User: The site I'm looking at has an aspartate sitting just ahead of a proline and a leucine in a loop. The target is DNA-directed RNA polymerase from a Nitrospinota bacterium, possibly just one domain, and the binder is an antibody Fv.

Target: MMFDTYLYSQAKKKISHKYLLVNIITMRMKQIVDGADPLIDPEGMHPLNIALKEIAEGLIEPHKEEIKSGEDLFGPE

Starting design: VH: QVQLVQSGAEVKKPGASVKVSCKAFGYDFTTYNIHWVRQAPGQGLEWVGWINPKTGSTRYAQKFQGRVTMTRDTSISTAYMELSRLRSDDTAVYYCARLPYSTGDREGSWGQGTMVTVSS VL: DIQMTQSPSSVSASVGDRVTIACQASQYVSKTFNWYQQRPGKAPQLLIYAASYLQSGVPSRFSGSGSGTDFTLTINSLQPEDFATYYCQQSYSSLLTFGGGTKLEIK

Here is the predicted structure of the unmutated complex.
């Protein structure tokens, strides 16, 4: 399974705002794909699931600038 | 057991280049990045860069851009760091390291260090 | 690059003392932040990862806290083996950086 729905549900408990969650997952996944070290043992996991597990374990948190970006997207027409 | 073994000490003149090797044991060499960190005598740790052994992708600290090249040979589980146009302030112990993860274990390891001395 | 500023640069303390070492990042690094211990003549060793989690085998007298930009390492009841140099390090960026180090000396 390429997308782990259990890890997603755990990550959603940490970051309940759906747009913000997706933005952070995408950012972290791209960093891992670019060769940055995972913060957890990757265990052969797809980069998407590595990002989800990092978020679920509280290792990656939203920053004020990331929250503001989400508001800008929802704010404009 | 994870182990990183580095090549021996080097003495170089200013303007020369040095290539330090780091051979990995006890794990799948291609799975984890190799970081290079140096420490001048009596000074702190300075990150030089990393290489992804699977892809060959690299990232270098800005200070070393244009002077450092990191490579690897996956057939012998060995990473290399080459530093060119050496100056006396490049005198340092150079470490290779596999950084640990937050979960699972602490299989991070540091090599024993390679002293590089740059003198007239 | 993200600059990591440690303070103090050195501290003298006695066995049994409580010591606090601070590290400040120039940019937000979340909890992607580590502490290393380097004993004289040895390579650095991981002490604390993800800001506050003790590496396996690290005594409970060590603790870490913080998130974002301000981080603290605390050592309760210093032991003789704790006299070493301590480094903070961020791994939020793919361009890692270390703090300048804090030398903990016996006095």

How does the antibody meet that aspartate?

Advisor: Every structure and effect on binding here is computed, not measured. The aspartate is target Asp37, and it forms hydrogen bonds with heavy Asn33 and heavy His35. Nearby, heavy Tyr101 and light Thr32 rest against target Leu39, while light Lys31 makes a salt bridge with target Glu61. Numbering is sequential along each chain, and residues not marked heavy or light are the target's.

User: What does light Thr32Gly, together with light Leu95Pro, do to binding?

Advisor: Nothing notable; predicted binding holds steady. Light Thr32 in CDR-L1 touches Leu39, whereas light Leu95 in CDR-L3 has no stable contact. The variant can't be placed reliably on the target, so contacts don't explain the tie. The starting design stays.

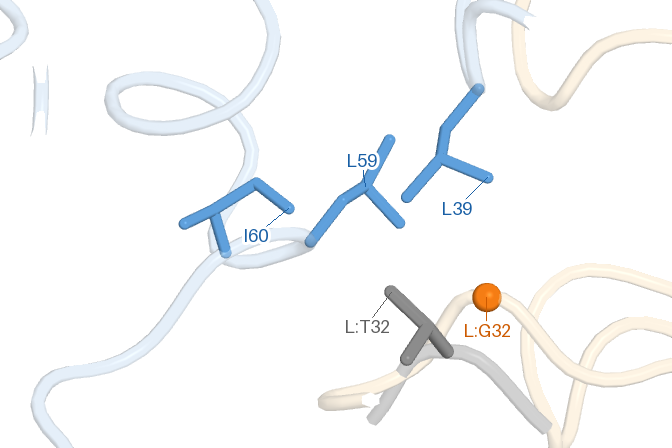
Light Thr32Gly near target Leu39, Leu59 and Ile60, with the old side chain gray, the new one orange and target residues blue. Throughout, dashed lines are the polar contacts of just the one model drawn; the discussion ignores those that don't recur across predictions.

User: Should I expect heavy Asp105Gly to leave binding intact, or change it?

Advisor: Expect it to stay intact. Neither residue at this CDR-H3 position holds a contact with the target, which may be why the charge is dispensable. Heavy His35 loses its packing against Asp37 at no evident cost. The mutation isn't kept.

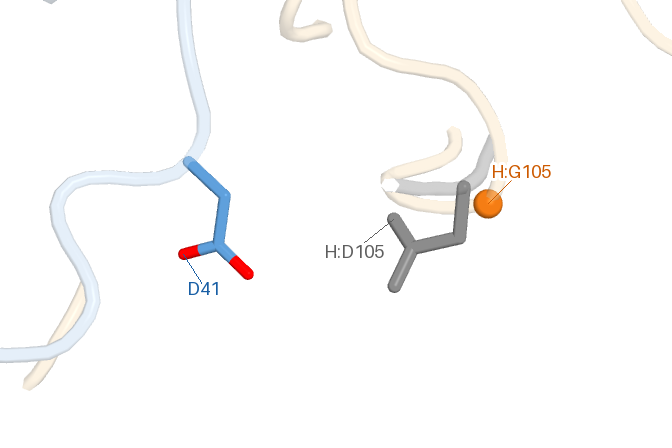
Heavy Asp105Gly near target Asp41.

User: Before I put light Lys31Leu on the order sheet, does it hurt binding?

Advisor: Yes, predicted binding suffers. This CDR-L1 lysine lies against Glu61 and pairs with its charge. Leucine can't form that salt bridge, a likely reason for the drop, though the variant's pose is uncertain. The lysine stays.

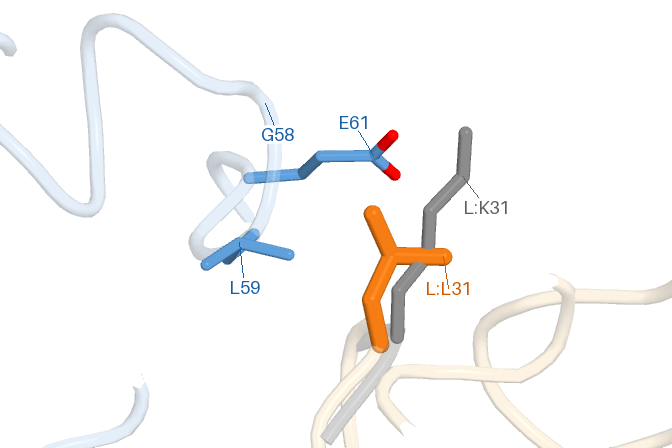
Light Lys31Leu laid onto the earlier design's pose, by target Gly58, Leu59 and Glu61.

User: Tell me if heavy Ser102Ala compromises binding.

Advisor: No, modelled binding is intact. The serine in CDR-H3 only grazes Ile40. Alanine sits against Leu39 and Leu59 and makes a backbone-to-backbone hydrogen bond with Leu39. Those contacts bring no clear gain, so the serine remains.

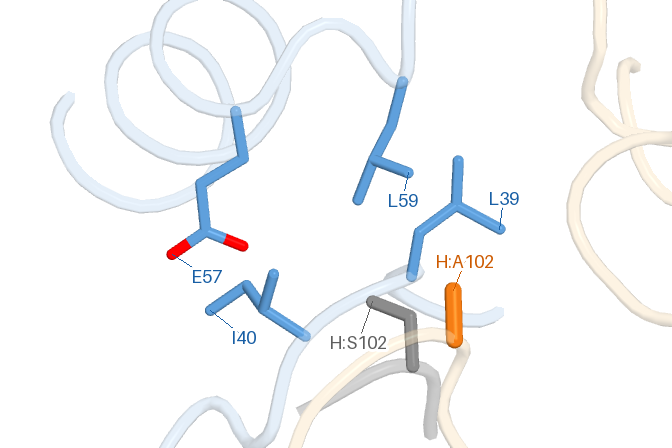
Heavy Ser102Ala among target Leu39, Ile40, Glu57 and Leu59.

User: Is binding lost with light Lys31Thr?

Advisor: Yes, it's predicted to decline, and no dependable pose emerges. Threonine is polar, but short and uncharged. Since leucine also falls short, Glu61 seems to favor a long, positive partner. The starting design stands.

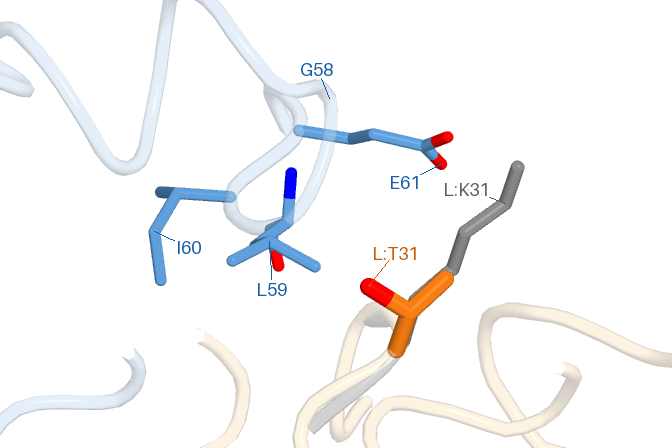
Light Lys31Thr laid onto the earlier design's pose, by target Leu59, Ile60 and Glu61.

User: I need a binder at least as good as the best design so far. Does heavy Trp50Arg clear that bar?

Advisor: Yes, it matches it in the predictions. The CDR-H2 tryptophan lies over Gly35, where the lack of a side chain lets a ring approach the backbone. The arginine's placement is unresolved, so the contacts can't say why it is tolerated. Tryptophan is retained.

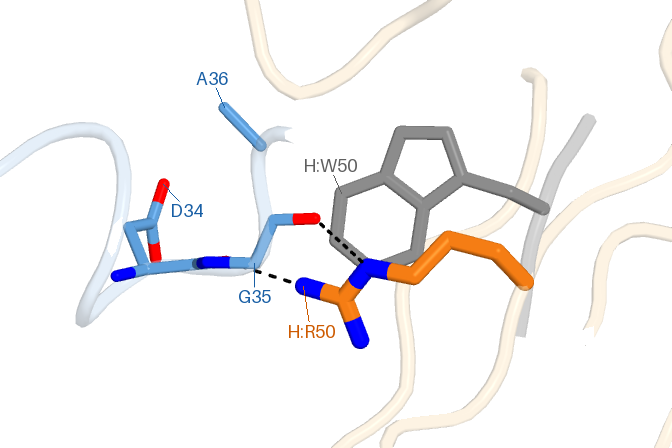
Heavy Trp50Arg beside target Asp34, Gly35 and Ala36.

User: What does light Ser91Arg do to binding?

Advisor: It strengthens predicted binding. The CDR-L3 serine hardly reaches Leu39. Arginine lies along that leucine, hydrogen-bonds to the Pro38 backbone and forms a salt bridge with Asp37. Its long aliphatic stem and charged tip probably suit a loop that puts a hydrophobic residue so near an acid.

Elsewhere, heavy Asn33 adds a backbone hydrogen bond to Asp37, heavy Trp50 meets Ala36, and heavy Asn52 bonds to the Gly35 backbone. This variant becomes the best design so far.

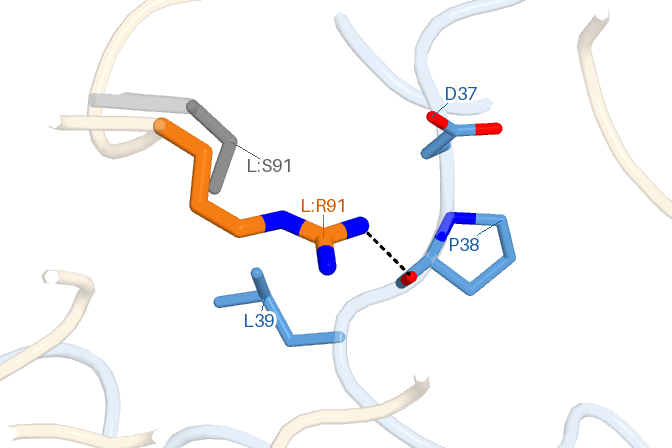
Light Ser91Arg beside target Asp37, Pro38 and Leu39.

User: Should I expect heavy Asn33Asp to leave binding intact, or change it?

Advisor: Expect a change, much for the worse. The CDR-H1 asparagine hydrogen-bonds to Asp37 and the Gly35 backbone. Aspartate has nearly the same shape, but its side chain can't donate those bonds and would put one negative charge beside another. That is an inference, as the variant has no trustworthy pose. It is set aside.

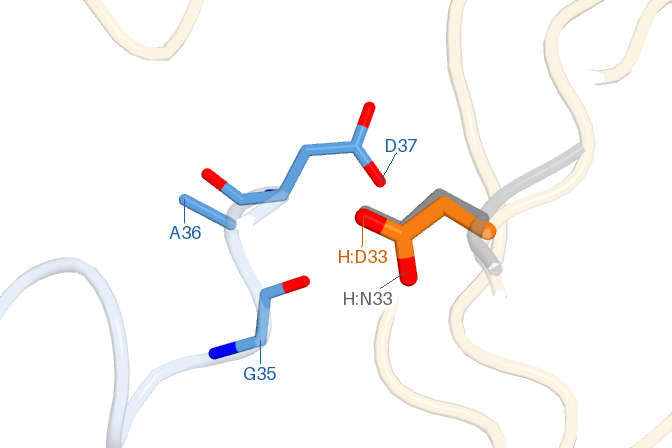
Heavy Asn33Asp laid onto the earlier design's pose, by target Gly35, Ala36 and Asp37.

User: Before I order heavy Tyr101Phe, does it hurt binding?

Advisor: No, it's predicted to be essentially neutral. This CDR-H3 tyrosine now lies across Leu39, Ile40, Asp41 and Pro42, and phenylalanine covers the same stretch. The hydroxyl appears to add little in this design. With nothing gained, tyrosine stays.

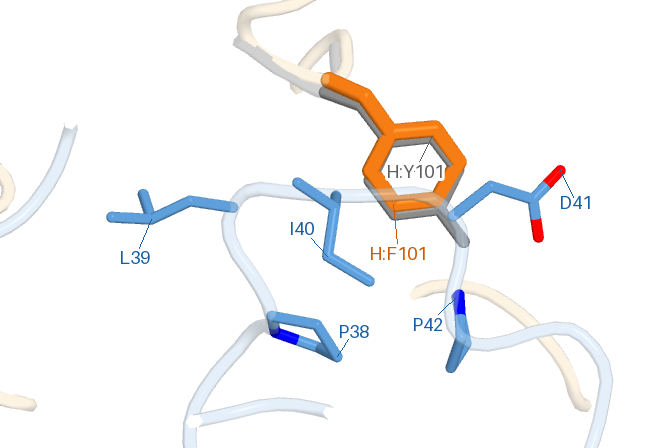
Heavy Tyr101Phe along target Pro38 to Pro42.

User: Tell me if heavy Tyr101Leu compromises binding.

Advisor: No, computed binding is intact. Leucine keeps Ile40 and Asp41 but lets go of Leu39 and Pro42. Hydrogen bonds also disappear from heavy Asn33 to Asp37, light Ser30 to Leu59 and light Arg91 to Pro38. The contacts don't explain why this costs so little. The mutation isn't carried forward.

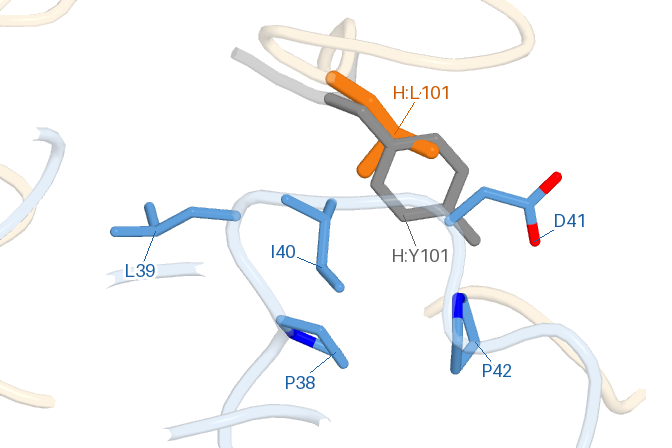
Heavy Tyr101Leu along target Pro38 to Pro42.

User: Is binding lost with light Thr32Gly on its own?

Advisor: No, the prediction is a gain. Threonine presses on Leu39, while glycine only brushes it. Heavy Tyr32 gains packing and a hydrogen bond with Asp41, and heavy Arg59 bonds to the Asp34 backbone, although heavy Asn33 loses its bonds to Gly35 and Asp37.

Removing the side chain may let the target loop settle beside light Arg91. The earlier tie lacked that arginine and included light Leu95Pro, and either difference could matter. This is now the best design so far.

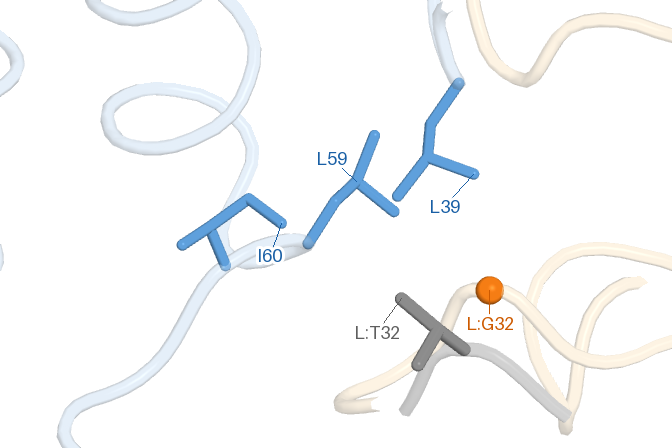
Light Thr32Gly near target Leu39, Leu59 and Ile60.

User: I need to at least match that. Does heavy Ser102Asp with light Ser94Arg clear the bar?

Advisor: No, it's predicted to fall short. Heavy Asp102 keeps the serine's main-chain bond with Leu39 and its contact with Leu59, but loses a further bond to the Leu39 backbone and brings a negative charge close to Glu57. Light position 94, in CDR-L3, touches Gly35 either way. Repulsion is plausible, but neither mutation is tested alone, and neither is kept.

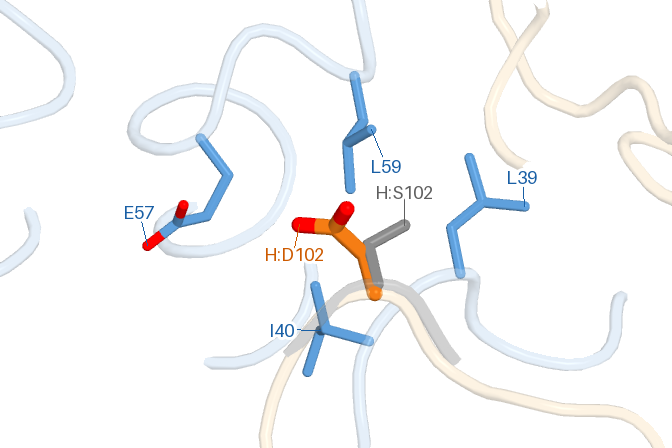
Heavy Ser102Asp among target Leu39, Ile40, Glu57 and Leu59.

User: What do heavy Ser102Pro and heavy Thr103Gly together do to binding?

Advisor: They weaken predicted binding. Proline, which has no backbone NH, touches Leu39 without the serine's hydrogen bonds. Glycine gives up the threonine's packing against Ile40 and Glu57 and its bond to the Asp41 backbone. Light Lys31 gains packing against Glu61 but loses its backbone bond with Leu59, and other light-chain contacts loosen. Either mutation could be responsible, and both are dropped.

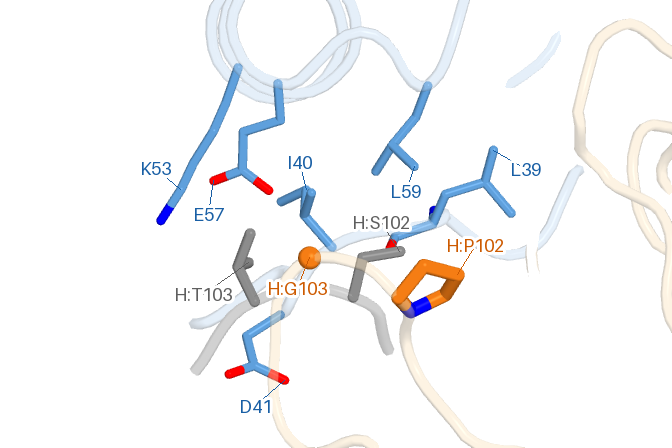
Heavy Ser102Pro and heavy Thr103Gly near target Leu39, Ile40, Asp41 and Glu57.

User: Should I expect heavy Asn33Thr with heavy Tyr101Ala to leave binding intact, or change it?

Advisor: Expect a change for the better. Heavy Asn33 by now only skims Gly35 and Asp37, and threonine just skims Asp37. Alanine retains Ile40 and Asp41 but loses the tyrosine's contacts with Pro38, Leu39 and Pro42 and its hydrogen bond to Asp37. Heavy Ser102 gains a bond to Glu57. These contacts don't readily explain the gain, and this variant alone can't apportion it. Both mutations enter the best design so far.

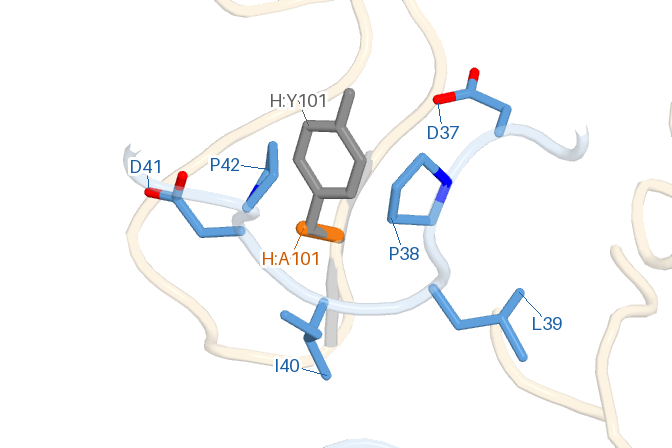
Heavy Tyr101Ala along target Asp37 to Pro42.

User: Before I order light Ala50Phe with light Arg91Ser, does the pair hurt binding?

Advisor: Yes, predicted binding suffers badly. In CDR-L2, alanine scarcely meets Leu59, and phenylalanine rests on Leu39 instead. Light Ser91 makes only a backbone bond with Asp37, without the arginine's salt bridge or its hold on Pro38 and Leu39. The antibody shifts, bringing light Tyr28 against Glu61 and breaking the bonds from heavy Tyr32 to Asp41 and heavy His35 to Asp37. Losing the arginine probably matters, given its earlier benefit, but the added ring may contribute. Neither is adopted.

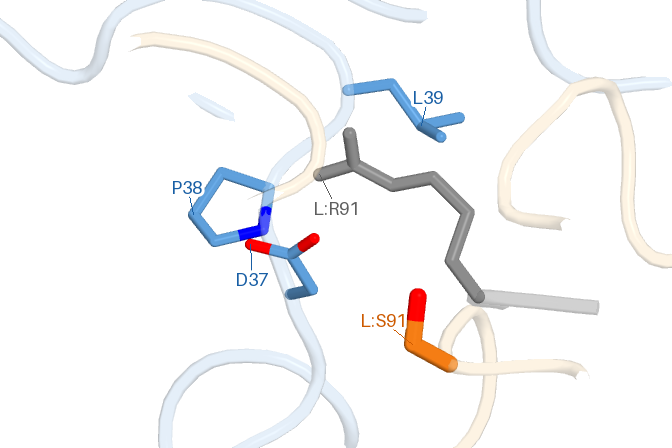
Light Arg91Ser beside target Asp37, Pro38 and Leu39.

User: Tell me if light Lys31Asn compromises binding.

Advisor: Yes, modelled binding is severely compromised. The lysine now lies against Leu59 and shares a backbone bond with it, besides pairing with Glu61. The asparagine variant has no convincing pose. Like leucine and threonine, it lacks lysine's reach and charge, which may explain all three results. Lysine stays.

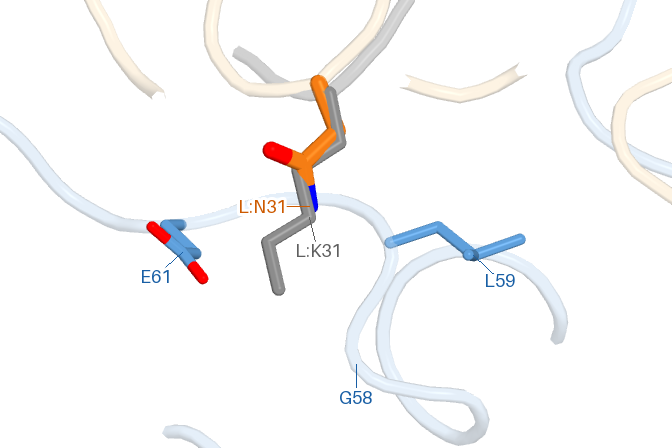
Light Lys31Asn laid onto the earlier design's pose, by target Gly58, Leu59 and Glu61.

User: Is binding lost with heavy Ala101Tyr?

Advisor: No, it's predicted to improve. Alanine reaches only Ile40 and Asp41, whereas tyrosine spans Asp37 through Pro42 and hydrogen-bonds to Asp37. Heavy Leu99 also meets Asp37, while heavy Ser102 loses its bond to Glu57. Broader coverage probably helps here, though leucine's earlier tie shows that coverage isn't always decisive. The result also suggests that heavy Asn33Thr drives the gain seen with the alanine. This becomes the best design so far.

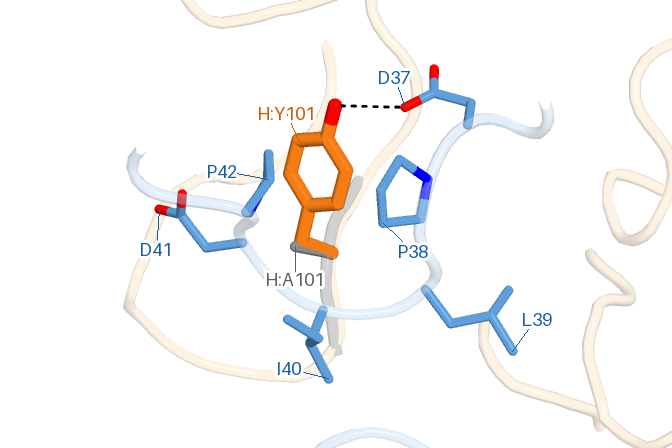
Heavy Ala101Tyr along target Asp37 to Pro42.

User: I need something at least that good. Does heavy Tyr101Gly with light Gly32Pro clear the bar?

Advisor: No, it's predicted to fall far short. Glycine removes the ring that covers the target loop, and proline adds bulk and rigidity beside Leu39. Either could do harm, but there is no reliable pose, and their effects can't be separated. Both are discarded.

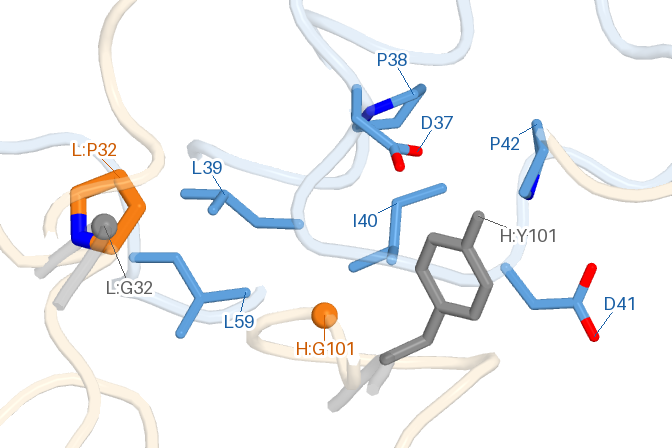
Heavy Tyr101Gly and light Gly32Pro laid onto the earlier design's pose, by target Asp37 to Pro42 and Leu59.

User: Which design comes out best overall?

Advisor: The one carrying light Ser91Arg, light Thr32Gly and heavy Asn33Thr, with heavy Tyr101 as it is at the start. Its predicted binding is far better than the starting design's, and its interface is modelled with confidence.

Final design: VH: QVQLVQSGAEVKKPGASVKVSCKAFGYDFTTYTIHWVRQAPGQGLEWVGWINPKTGSTRYAQKFQGRVTMTRDTSISTAYMELSRLRSDDTAVYYCARLPYSTGDREGSWGQGTMVTVSS VL: DIQMTQSPSSVSASVGDRVTIACQASQYVSKGFNWYQQRPGKAPQLLIYAASYLQSGVPSRFSGSGSGTDFTLTINSLQPEDFATYYCQQRYSSLLTFGGGTKLEIK

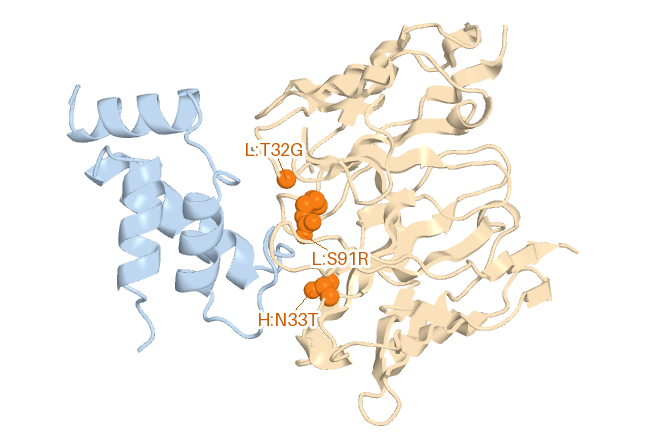
The whole final complex, with the target pale blue, the binder pale orange and side chains that differ from the start as orange spheres.

User: So what does this target want from a binder?

Advisor: The predictions favor long, positive side chains facing its acids: light Arg91 at Asp37 and light Lys31 at Glu61. Around Asp37 and Leu39 they favor glycine at light 32 alongside that arginine and, by inference, threonine at heavy 33. Tyrosine at heavy 101 beats alanine, though phenylalanine and leucine match it in an earlier design.

Small polar residues, heavy Ser102 and heavy Thr103, bond to the target loop's backbone. Heavy His35 and heavy Tyr32 add hydrogen bonds to Asp37 and Asp41, though neither is tested by mutation.

The predictions argue against short or uncharged replacements at light 31 and light 91, and against an acid at heavy 33. On weaker evidence from paired mutations, they also disfavor an acid at heavy 102, proline at heavy 102 or light 32, and glycine at heavy 101 or heavy 103.